The target is a cupin domain-containing protein from an unclassified Bradyrhizobium.

Target sequence: MQQAVRDSSRIYEVERRSYYAARPGFRIAEMQISPTQCVPWHHHNEVQDTFYVISGKIRVTTRDPDEEVCLSVGQTYAVRPGRPHRVTNAGDSSAVFLVLQGLGDYDFVGLS

Starting nanobody, numbered sequentially along the chain: EVQLVESGGGLVQAGGSLRLSCVASGITSGEFQGAWYRQPPGNERDWVATILGSETDYADSVKGRFTVSRDNAKNTLYLQMNSLEPEDTATYYCWDVEPQIWGQGTLVTVSS

A model of the two together, with the target as the first chain:
Amino acid sequence: MQQAVRDSSRIYEVERRSYYAARPGFRIAEMQISPTQCVPWHHHNEVQDTFYVISGKIRVTTRDPDEEVCLSVGQTYAVRPGRPHRVTNAGDSSAVFLVLQGLGDYDFVGLS
Amino acid sequence: EVQLVESGGGLVQAGGSLRLSCVASGITSGEFQGAWYRQPPGNERDWVATILGSETDYADSVKGRFTVSRDNAKNTLYLQMNSLEPEDTATYYCWDVEPQIWGQGTLVTVSS
């Protein structure tokens, strides 16, 4: 079982990450990933991830239960605390999306 | 791991100025994004100022007197405090948006 990490920027790379809002216990990030970049399999102990697509397409893959959801512009999907998931680019150009994270202390628990 | 160290606190007369610094080590996101909070003696920790990307925001009680800024080359946030009042007396804390951690604080005492 991998240890929780508070700074996920050491785990994976993105083209851009910026923040619209951040307070202890929640944040709203904008992320941009290339067609080959991904957020690898992980879960959060306390926060829910909520995705909102700004441009391009993303694919959110989960376990418990196993699901795969493709999101295009304006679509949303939420992943409850503890639920393993992965985010990949579902198109051939950069994807831009919001990640709303909270409430709770942020961590990143990788799945190997 | 990211660690934050605040400095620049001290005793200052009302109407004076002080510049606080918060040096971060271990940042891998390329830009220090964060906030300043303060805890007056016997009170809760209150939000003071936030810098996210190019956007800054301030608590009403400090607006026009305090300026938050960043030097990415030094991984440092600053809080320039002008026109200090006795009510500004507090321990000032730096907070990093990712990984959502606090510094240990620096005491500011404003005498009348």
């Amino acid at each position: 079982m991998q240890q929780a990490v508070r700074d996920s920027s050491r785990i994976y790379e993105v083209e851009r990450r910026s923040y619209y809002a951040a307070r202890p216990g929640f944040r709203i990030a904008e992320m941009q990933i290339s067609p080959t970049q991904c957020v690898p399999w992980h879960h959060h102990n306390e926060v829910q991830d909520t995705f909102y697509v700004i441009s391009g397409k993303i694919r959110v893959t989960t376990r418990d239960p196993d699901e795969e959801v493709c999101l295009s512009v304006g679509q949303t999907y939420a992943v409850r605390p503890g639920r393993p998931h992965r985010v990949t680019n579902a198109g051939d150009s950069s994807a831009v999306f919001l990640v709303l994270q909270g409430l709770g202390d942020y961590d990143f628990v990788g799945l190997s | 791991e990211v660690q934050l160290v605040e400095s620049g606190g001290g005793l200052v007369q009302a109407g004076g100025s002080l510049r606080l610094s918060c040096v971060a080590s271990g940042i891998t996101s390329g830009e220090f994004q964060g906030a300043w909070y303060r805890q007056p003696p016997g009170n809760e920790r209150d939000w003071v100022a936030t810098i996210l990307g190019s956007e800054t925001d301030y608590a009403d009680s400090v607006k026009g007197r305090f300026t938050v800024s960043r030097d990415n080359a030094k991984n440092t946030l600053y809080l320039q405090m002008n026109s200090l009042e006795p009510e500004d007396t507090a321990t000032y804390y730096c907070w990093d948006v990712e990984p959502q951690i606090w510094g240990q604080g620096t005491l500011v005492t404003v005498s009348s």

All structures and binding outcomes here are computed predictions, and none has been measured.

## Mutant 1

The G26L, S29E, Q33H, T50P mutant is predicted to bind far less strongly than the starting design, which remains the baseline. In that design, binder Q33 packs against target Y19 and binder T50 hydrogen-bonds to target R23, while G26 and S29 only graze the target. Proline lacks threonine's hydroxyl and constrains the backbone, so T50P is a plausible cause. The mutant cannot be placed reliably on the target, however, which leaves this an inference.

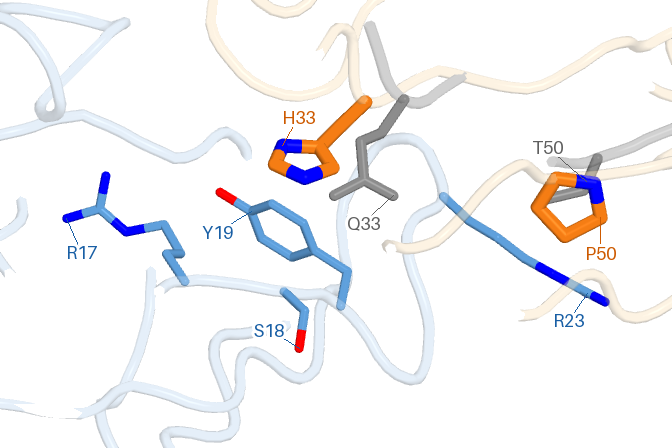
Q33H and T50P near target Y19 and R23, with old side chains in gray, new ones in orange and target residues in blue. Dashes in these pictures mark polar contacts in a single prediction; the discussion ignores those that don't recur across predictions.

## Mutant 2

For Q33Y, W95I, V97W and P99E, the model reports greatly impaired binding. In the baseline's CDR3 loop, W95 lies across target A22, R23 and P24, and V97 sits against target Y19 and A22. Isoleucine offers much less surface than W95, while tryptophan may be too large for the valine's place. No dependable complex emerges to confirm either idea.

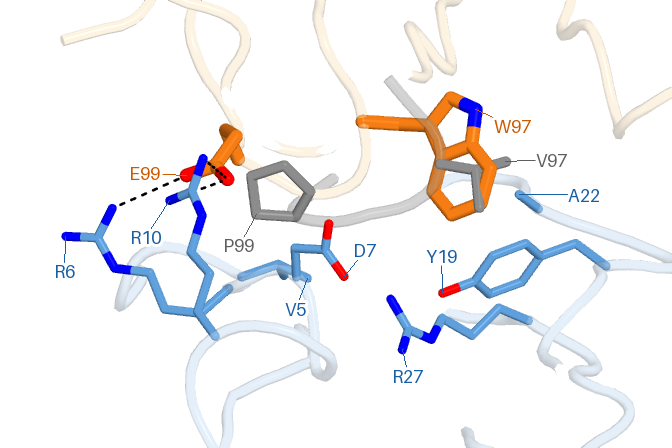
V97W and P99E with target R6, D7, Y19 and A22.

## Mutant 3

With T28Y, W95E, P99R and Q100Y, predicted binding weakens sharply and the binder's position becomes uncertain. W95E replaces the broad ring covering target A22 to P24 with a charged group, which is generally costly to bury. The contacts of binder P99 with target R6 and D7, and of binder Q100 with target Y106, may also suffer.

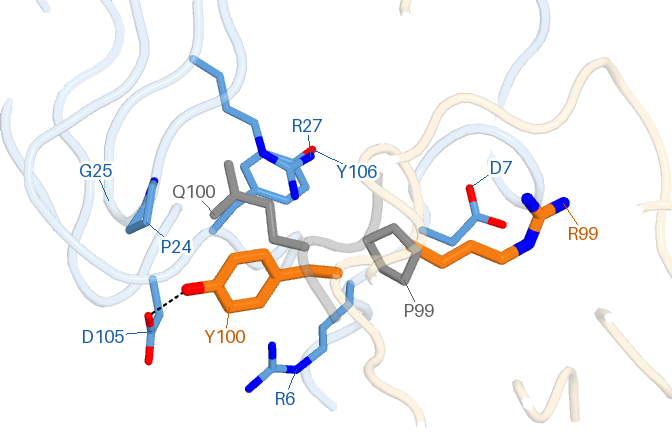
Q100Y and P99R with target R6, D7 and Y106.

## Mutant 4

In the prediction, the L52W, E98D mutant seems to bind far less strongly than the baseline. Binder L52, in CDR2, originally rests on target A21, and binder E98 both packs against and hydrogen-bonds to target Y19. Tryptophan could crowd the first site and the shorter aspartate could change the fit at the second, but the new structure is too uncertain to tell.

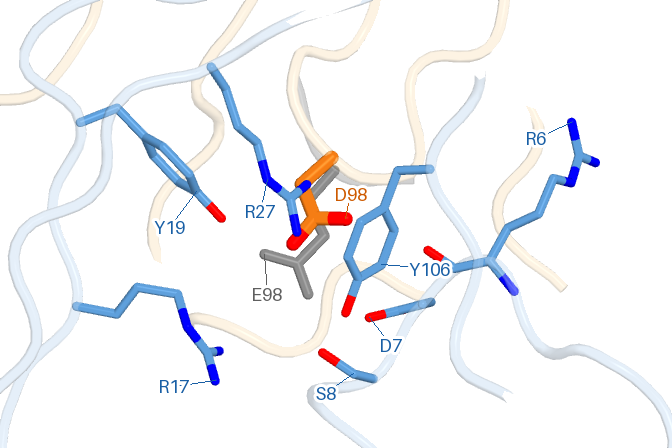
E98D laid onto the baseline's pose, near target D7, Y19 and R27.

## Mutant 5

The model output for Q33N, G53S, E98D and P99H is impaired binding, with no well-defined complex. Q33N and E98D each keep the functional group but shorten, by one carbon, a binder side chain that touches target Y19, so reach may matter. P99H also frees a backbone that proline had restrained beside target R6 and D7. Binder G53 has no stable contact to lose.

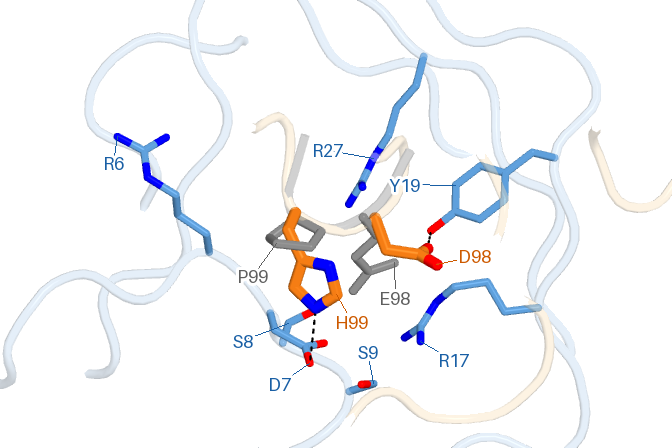
E98D and P99H with target R6, D7 and Y19.

## Mutant 6

With E98Y and Q100M, computed binding weakens greatly. Binder E98 lies near the similarly charged target D7, so a neutral replacement might be expected to help. Yet the glutamate also hydrogen-bonds to target Y19, and Q100M removes the amide from the residue lying against target Y106. Without a trustworthy arrangement for the mutant, the contacts do not show which change is costly.

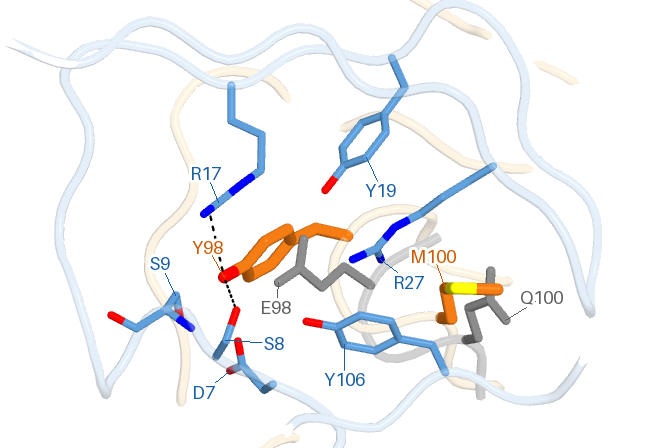
E98Y and Q100M with target D7, Y19 and Y106.

## Mutant 7

The G26S, T28M mutant is predicted to bind more strongly than the baseline. Binder T28 has no consistent partner, whereas M28 packs against target D7 and S9. Methionine's long, flexible side chain probably bridges a gap that threonine cannot. Binder S26 gives up glycine's faint touch on target R10, although it could still contribute through the shape of CDR1.

CDR3 adjusts too. Binder Q100 gains a backbone hydrogen bond to target R6, and binder E98 is no longer close to the like charge of target D7, though binder P99 loses its packing there. Both mutations are carried into the new baseline.

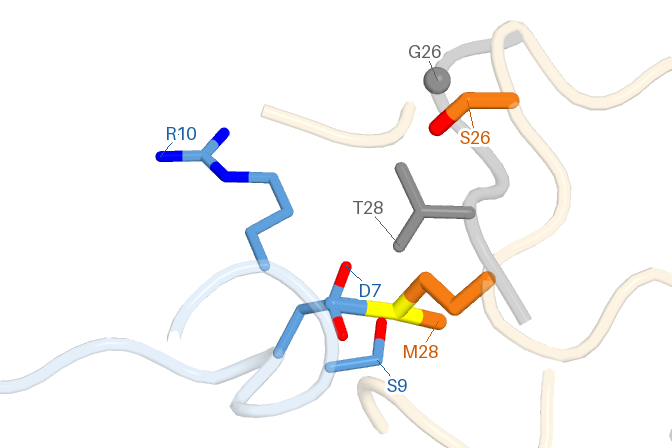
T28M and G26S with target D7, S9 and R10.

## Mutant 8

For V97R and I101Y, the model gives severely impaired binding and no reliable placement. In the baseline, binder V97 packs against target Y19 and A22 while its backbone hydrogen-bonds to target R27. Arginine probably fits poorly on this compact nonpolar patch, and it brings positive charge toward a target arginine. I101Y also enlarges the residue touching target R6.

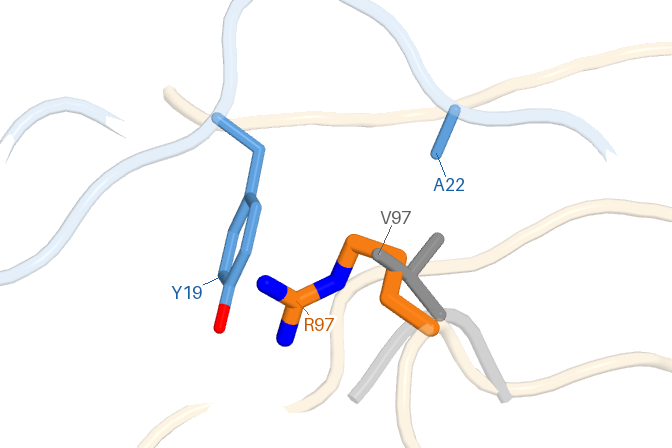
V97R laid onto the baseline's pose, beside target Y19 and A22.

## Mutant 9

With Q33N, V97I, P99Y and Q100Y, modelled binding falls steeply. Baseline Q100 packs against target Y106 and hydrogen-bonds to the backbone of target G25, while the backbones of binder P99 and Q100 bond to target R6. Adjacent tyrosines may upset this network, and even the slightly larger I97 could crowd target A22. The complex is too poorly defined to distinguish these effects.

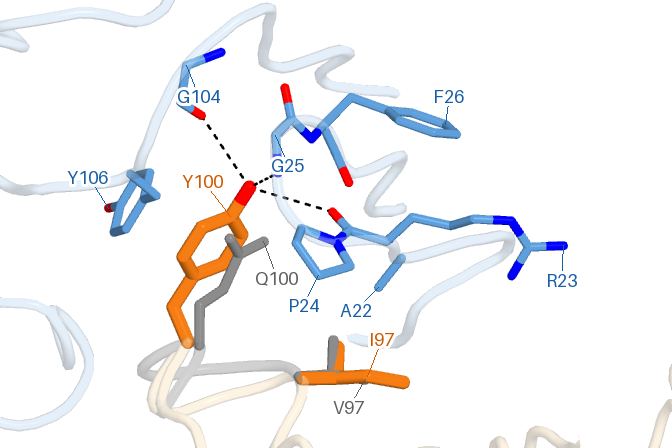
Q100Y and V97I with target A22, G25 and Y106.

## Mutant 10

The L52I, W95Y, E98I, P99Q mutant appears in the model to bind far less strongly than the baseline, with no settled orientation. Isoleucine cannot reproduce the side-chain hydrogen bond from binder E98 to target Y19. The conservative-looking mutations also change shape: L52I moves a branch point beside target A21, and W95Y offers a smaller ring to target A22 to P24. Any of these could contribute.

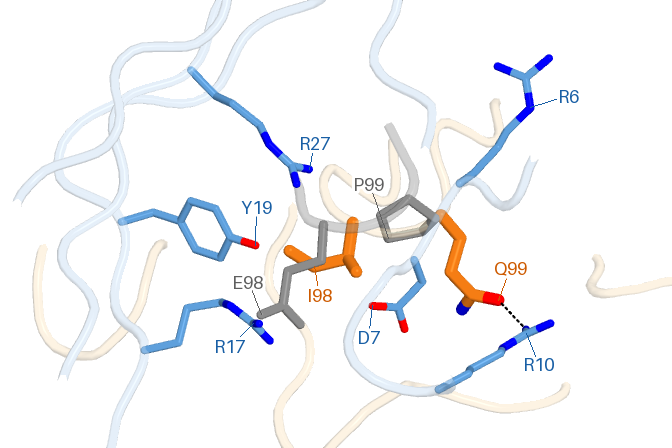
E98I and P99Q with target R6, Y19 and R27.

## Mutant 11

The model output for L52M, W95Y, V97A and I101T is strongly impaired binding. Binder positions 95, 97 and 101 all shrink, which probably thins the packing on target Y19, A22 to P24 and R6. L52M meanwhile puts a more flexible chain beside target A21. This reading rests on the baseline's contacts, since the mutant's cannot be assigned with confidence.

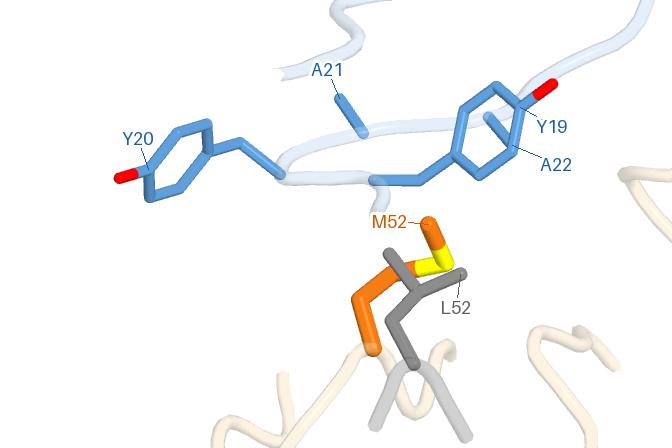
L52M with target Y19, Y20, A21 and A22.

## Mutant 12

With M28T, Q33N, E98D and P99F, predicted binding weakens and the binder shifts on the target. Restoring binder T28 trades the packing on target D7 and S9 for a glancing contact with target Q3. Binder N33 and D98 both still reach target Y19, and D98 keeps a hydrogen bond to it. However, D98 loses the backbone bond to target R27 and now lies against target R6 and the like-charged D7. Binder F99 only brushes target V5 to D7. Several small losses probably add up.

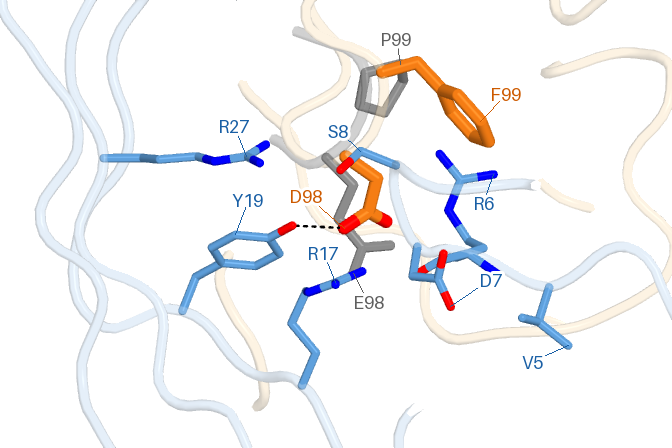
E98D and P99F with target R6, D7, Y19 and R27.

## Mutant 13

The M28T, L52A, E98L, P99A mutant is expected to bind far less strongly than the baseline. Smaller side chains replace those touching target D7, S9, A21 and R6, and binder L98 has no polar group to offer target Y19. Lost packing and a looser CDR3 are reasonable explanations, though no credible bound structure supports them.

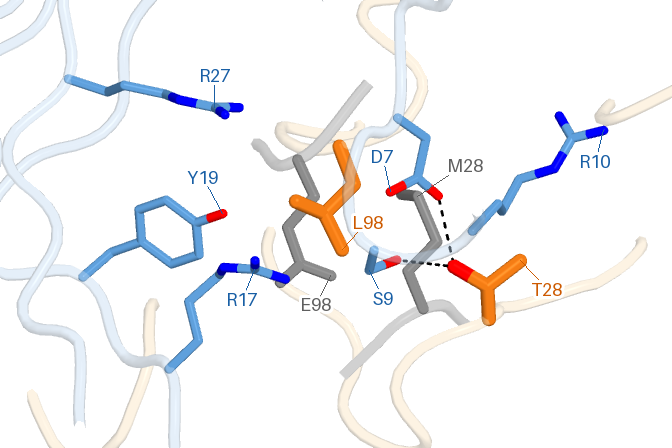
E98L and M28T with target D7, S9 and Y19.

## Mutant 14

For S29P, Q33D, E98Y and P99F, the model reports improved binding. The binder shifts and engages the target around R10 and I11. Binder Y98 hydrogen-bonds to the backbone of target R10 and packs against target R17, while keeping its backbone bond to target R27. Tyrosine suits this site because its ring can lie along an arginine while its hydroxyl reaches a backbone group.

Binder F99 covers target R10 and I11, and binder P29 also meets I11, giving that nonpolar side chain nonpolar partners. Binder D33 stays against target Y19, and binder V97 adds packing on target R27. In exchange, binder M28 leaves target D7 and S9, and the backbone bonds to target R6 disappear.

E98Y and P99F each appeared earlier in a mutant with weaker predicted binding, so their value probably depends on each other or on P29 and D33. All four mutations pass into the new baseline.

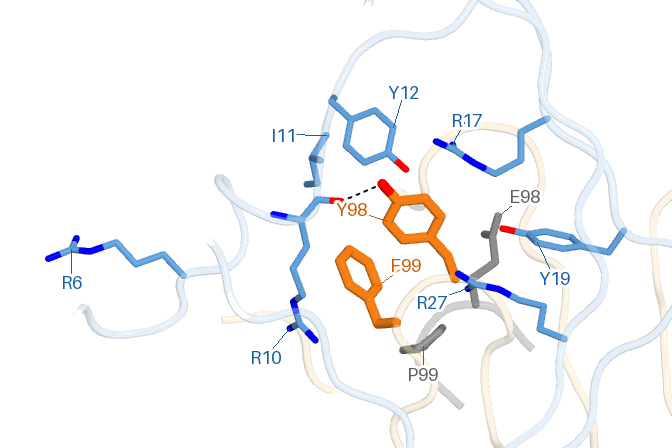
E98Y and P99F with target R10, I11, R17 and R27.

## Mutant 15

With V97T and Y98V, computed binding weakens greatly. Both binder residues keep their backbone bonds to target R27, so those bonds alone seem insufficient. T97, similar to valine in size but polar, retains packing only on target A22. V98 loses the tyrosine's contacts with target R10 and R17. As the binder shifts, its P29 and D33 also leave target I11 and Y19, suggesting that these CDR3 side chains help position CDR1.

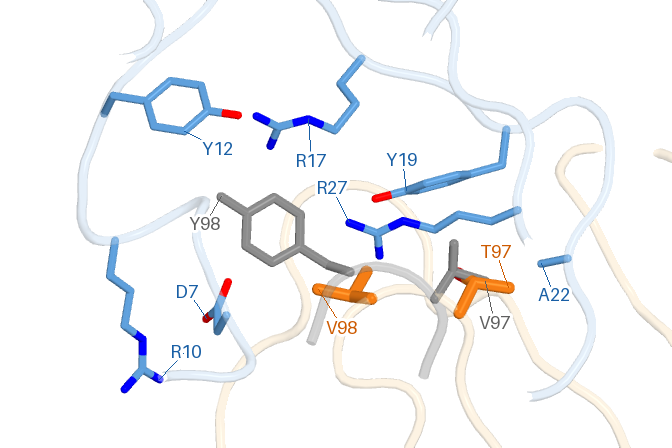
Y98V and V97T with target R10, R17, Y19, A22 and R27.

## Mutant 16

The D33S, V97R, F99W, Q100D mutant is predicted to bind far less strongly than the baseline and has no clear docking position. Arginine again replaces the binder's compact valine beside target Y19, A22 and R27, where both bulk and charge are likely liabilities. The larger ring near target R10 and I11, the new acid near target Y106 and the loss of binder D33 may share responsibility.

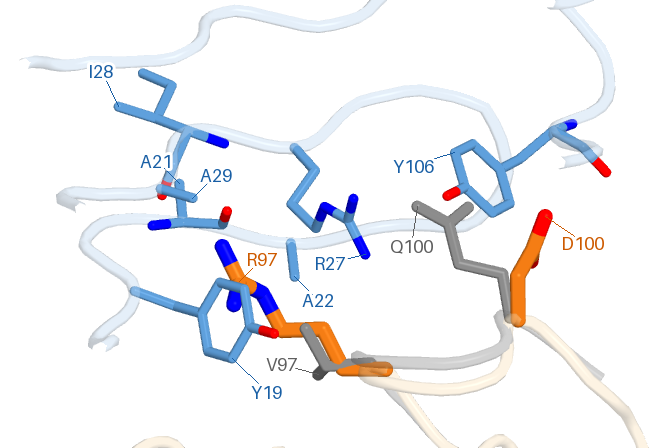
Q100D and V97R laid onto the baseline's pose, near target Y19, A22, R27 and Y106.

## Mutant 17

The model output for D33N and F99P is greatly impaired binding, with an uncertain complex. Proline served at binder position 99 in earlier baselines, but it probably cannot replace phenylalanine's ring on target R10 and I11. D33N removes a charge beside target Y19 with little change in shape. Every mutant containing N33 has fared worse, so F99P cannot be assumed to act alone.

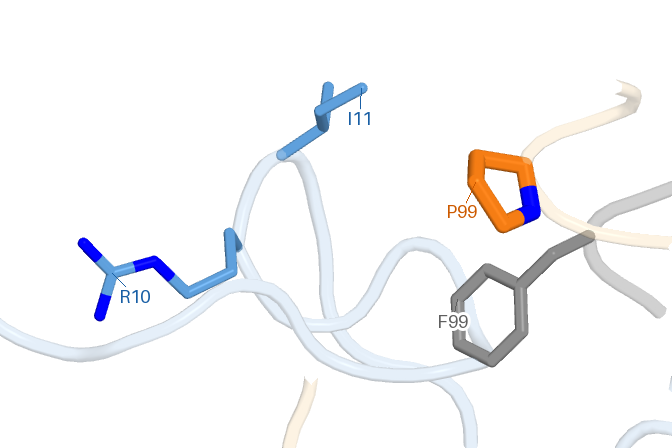
F99P with target R10 and I11.

## Mutant 18

With P29E, D33T, L52I and W95Y, modelled binding drops sharply. P29E puts a charge where proline meets the nonpolar target I11. The other mutations reshape binder side chains lying along target Y19 and A21 to P24. A poorer fit across this stretch is plausible, but the new contacts are too doubtful to read.

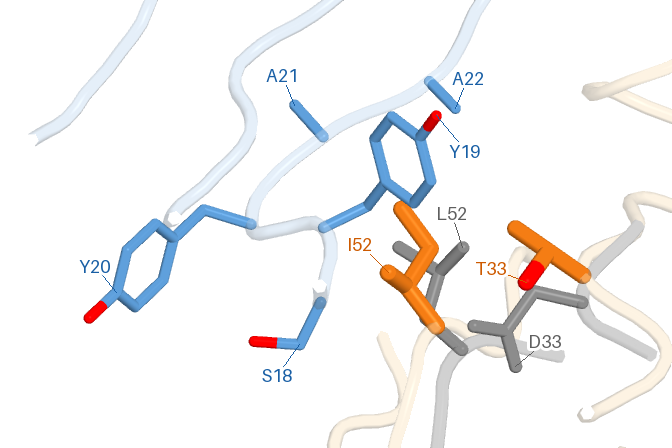
L52I and D33T with target Y19 and A21.

## Mutant 19

In the prediction, the L52D, F99Y mutant seems to bind far less strongly than the baseline. Binder L52 now packs against target Y19 as well as A21, a surface that should suit leucine better than a short, charged aspartate. F99Y adds only a hydroxyl near target R10 and I11, but with no convincing placement of the mutant, its effect remains open.

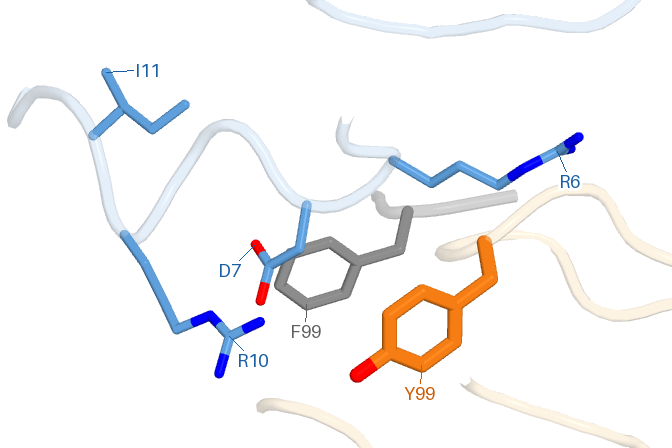
F99Y with target R6, D7, R10 and I11.

## What the predictions favor

The best design is mutant 14, which carries G26S, T28M, S29P, Q33D, E98Y and P99F. It is predicted to bind far better than the starting nanobody, with moderate confidence in the interface.

Final sequence: EVQLVESGGGLVQAGGSLRLSCVASSIMPGEFDGAWYRQPPGNERDWVATILGSETDYADSVKGRFTVSRDNAKNTLYLQMNSLEPEDTATYYCWDVYFQIWGQGTLVTVSS

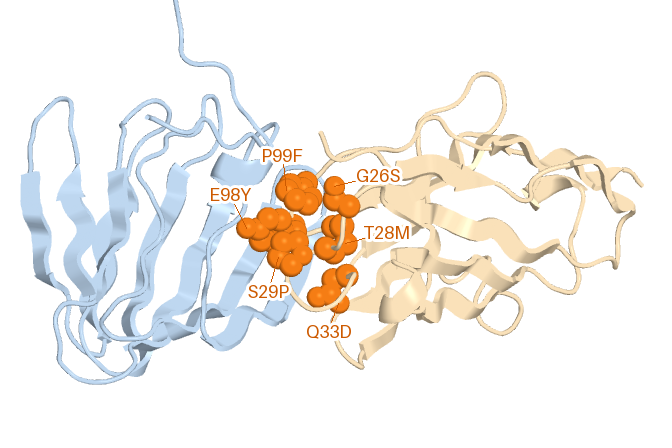
The final complex, with the target in pale blue, the binder in pale orange and side chains that differ from the start as orange spheres.

The predictions favor close packing along the target's Y19 to P24 stretch. The binder supplies a broad W95 over target A22 to P24, a compact nonpolar V97 against target Y19, A22 and R27, and L52 on target Y19 and A21. Its framework adds W47 against target R23, and Y37 and W102 against target P24. The CDR3 backbone hydrogen-bonds to target R27, and binder Q100 rests on target Y106.

Beside this core, the predictions favor the aromatic binder pair Y98 and F99, facing target R10, I11 and R17, in combination with a rigid P29 and a short, acidic D33. These are best treated as a set, since none is tested alone.

The changes to avoid, on these predictions, are shrinking binder W95, making V97 larger, smaller or polar, replacing L52 or Q100, and removing either ring of the aromatic pair. Each accompanies weaker computed binding, although always alongside other mutations.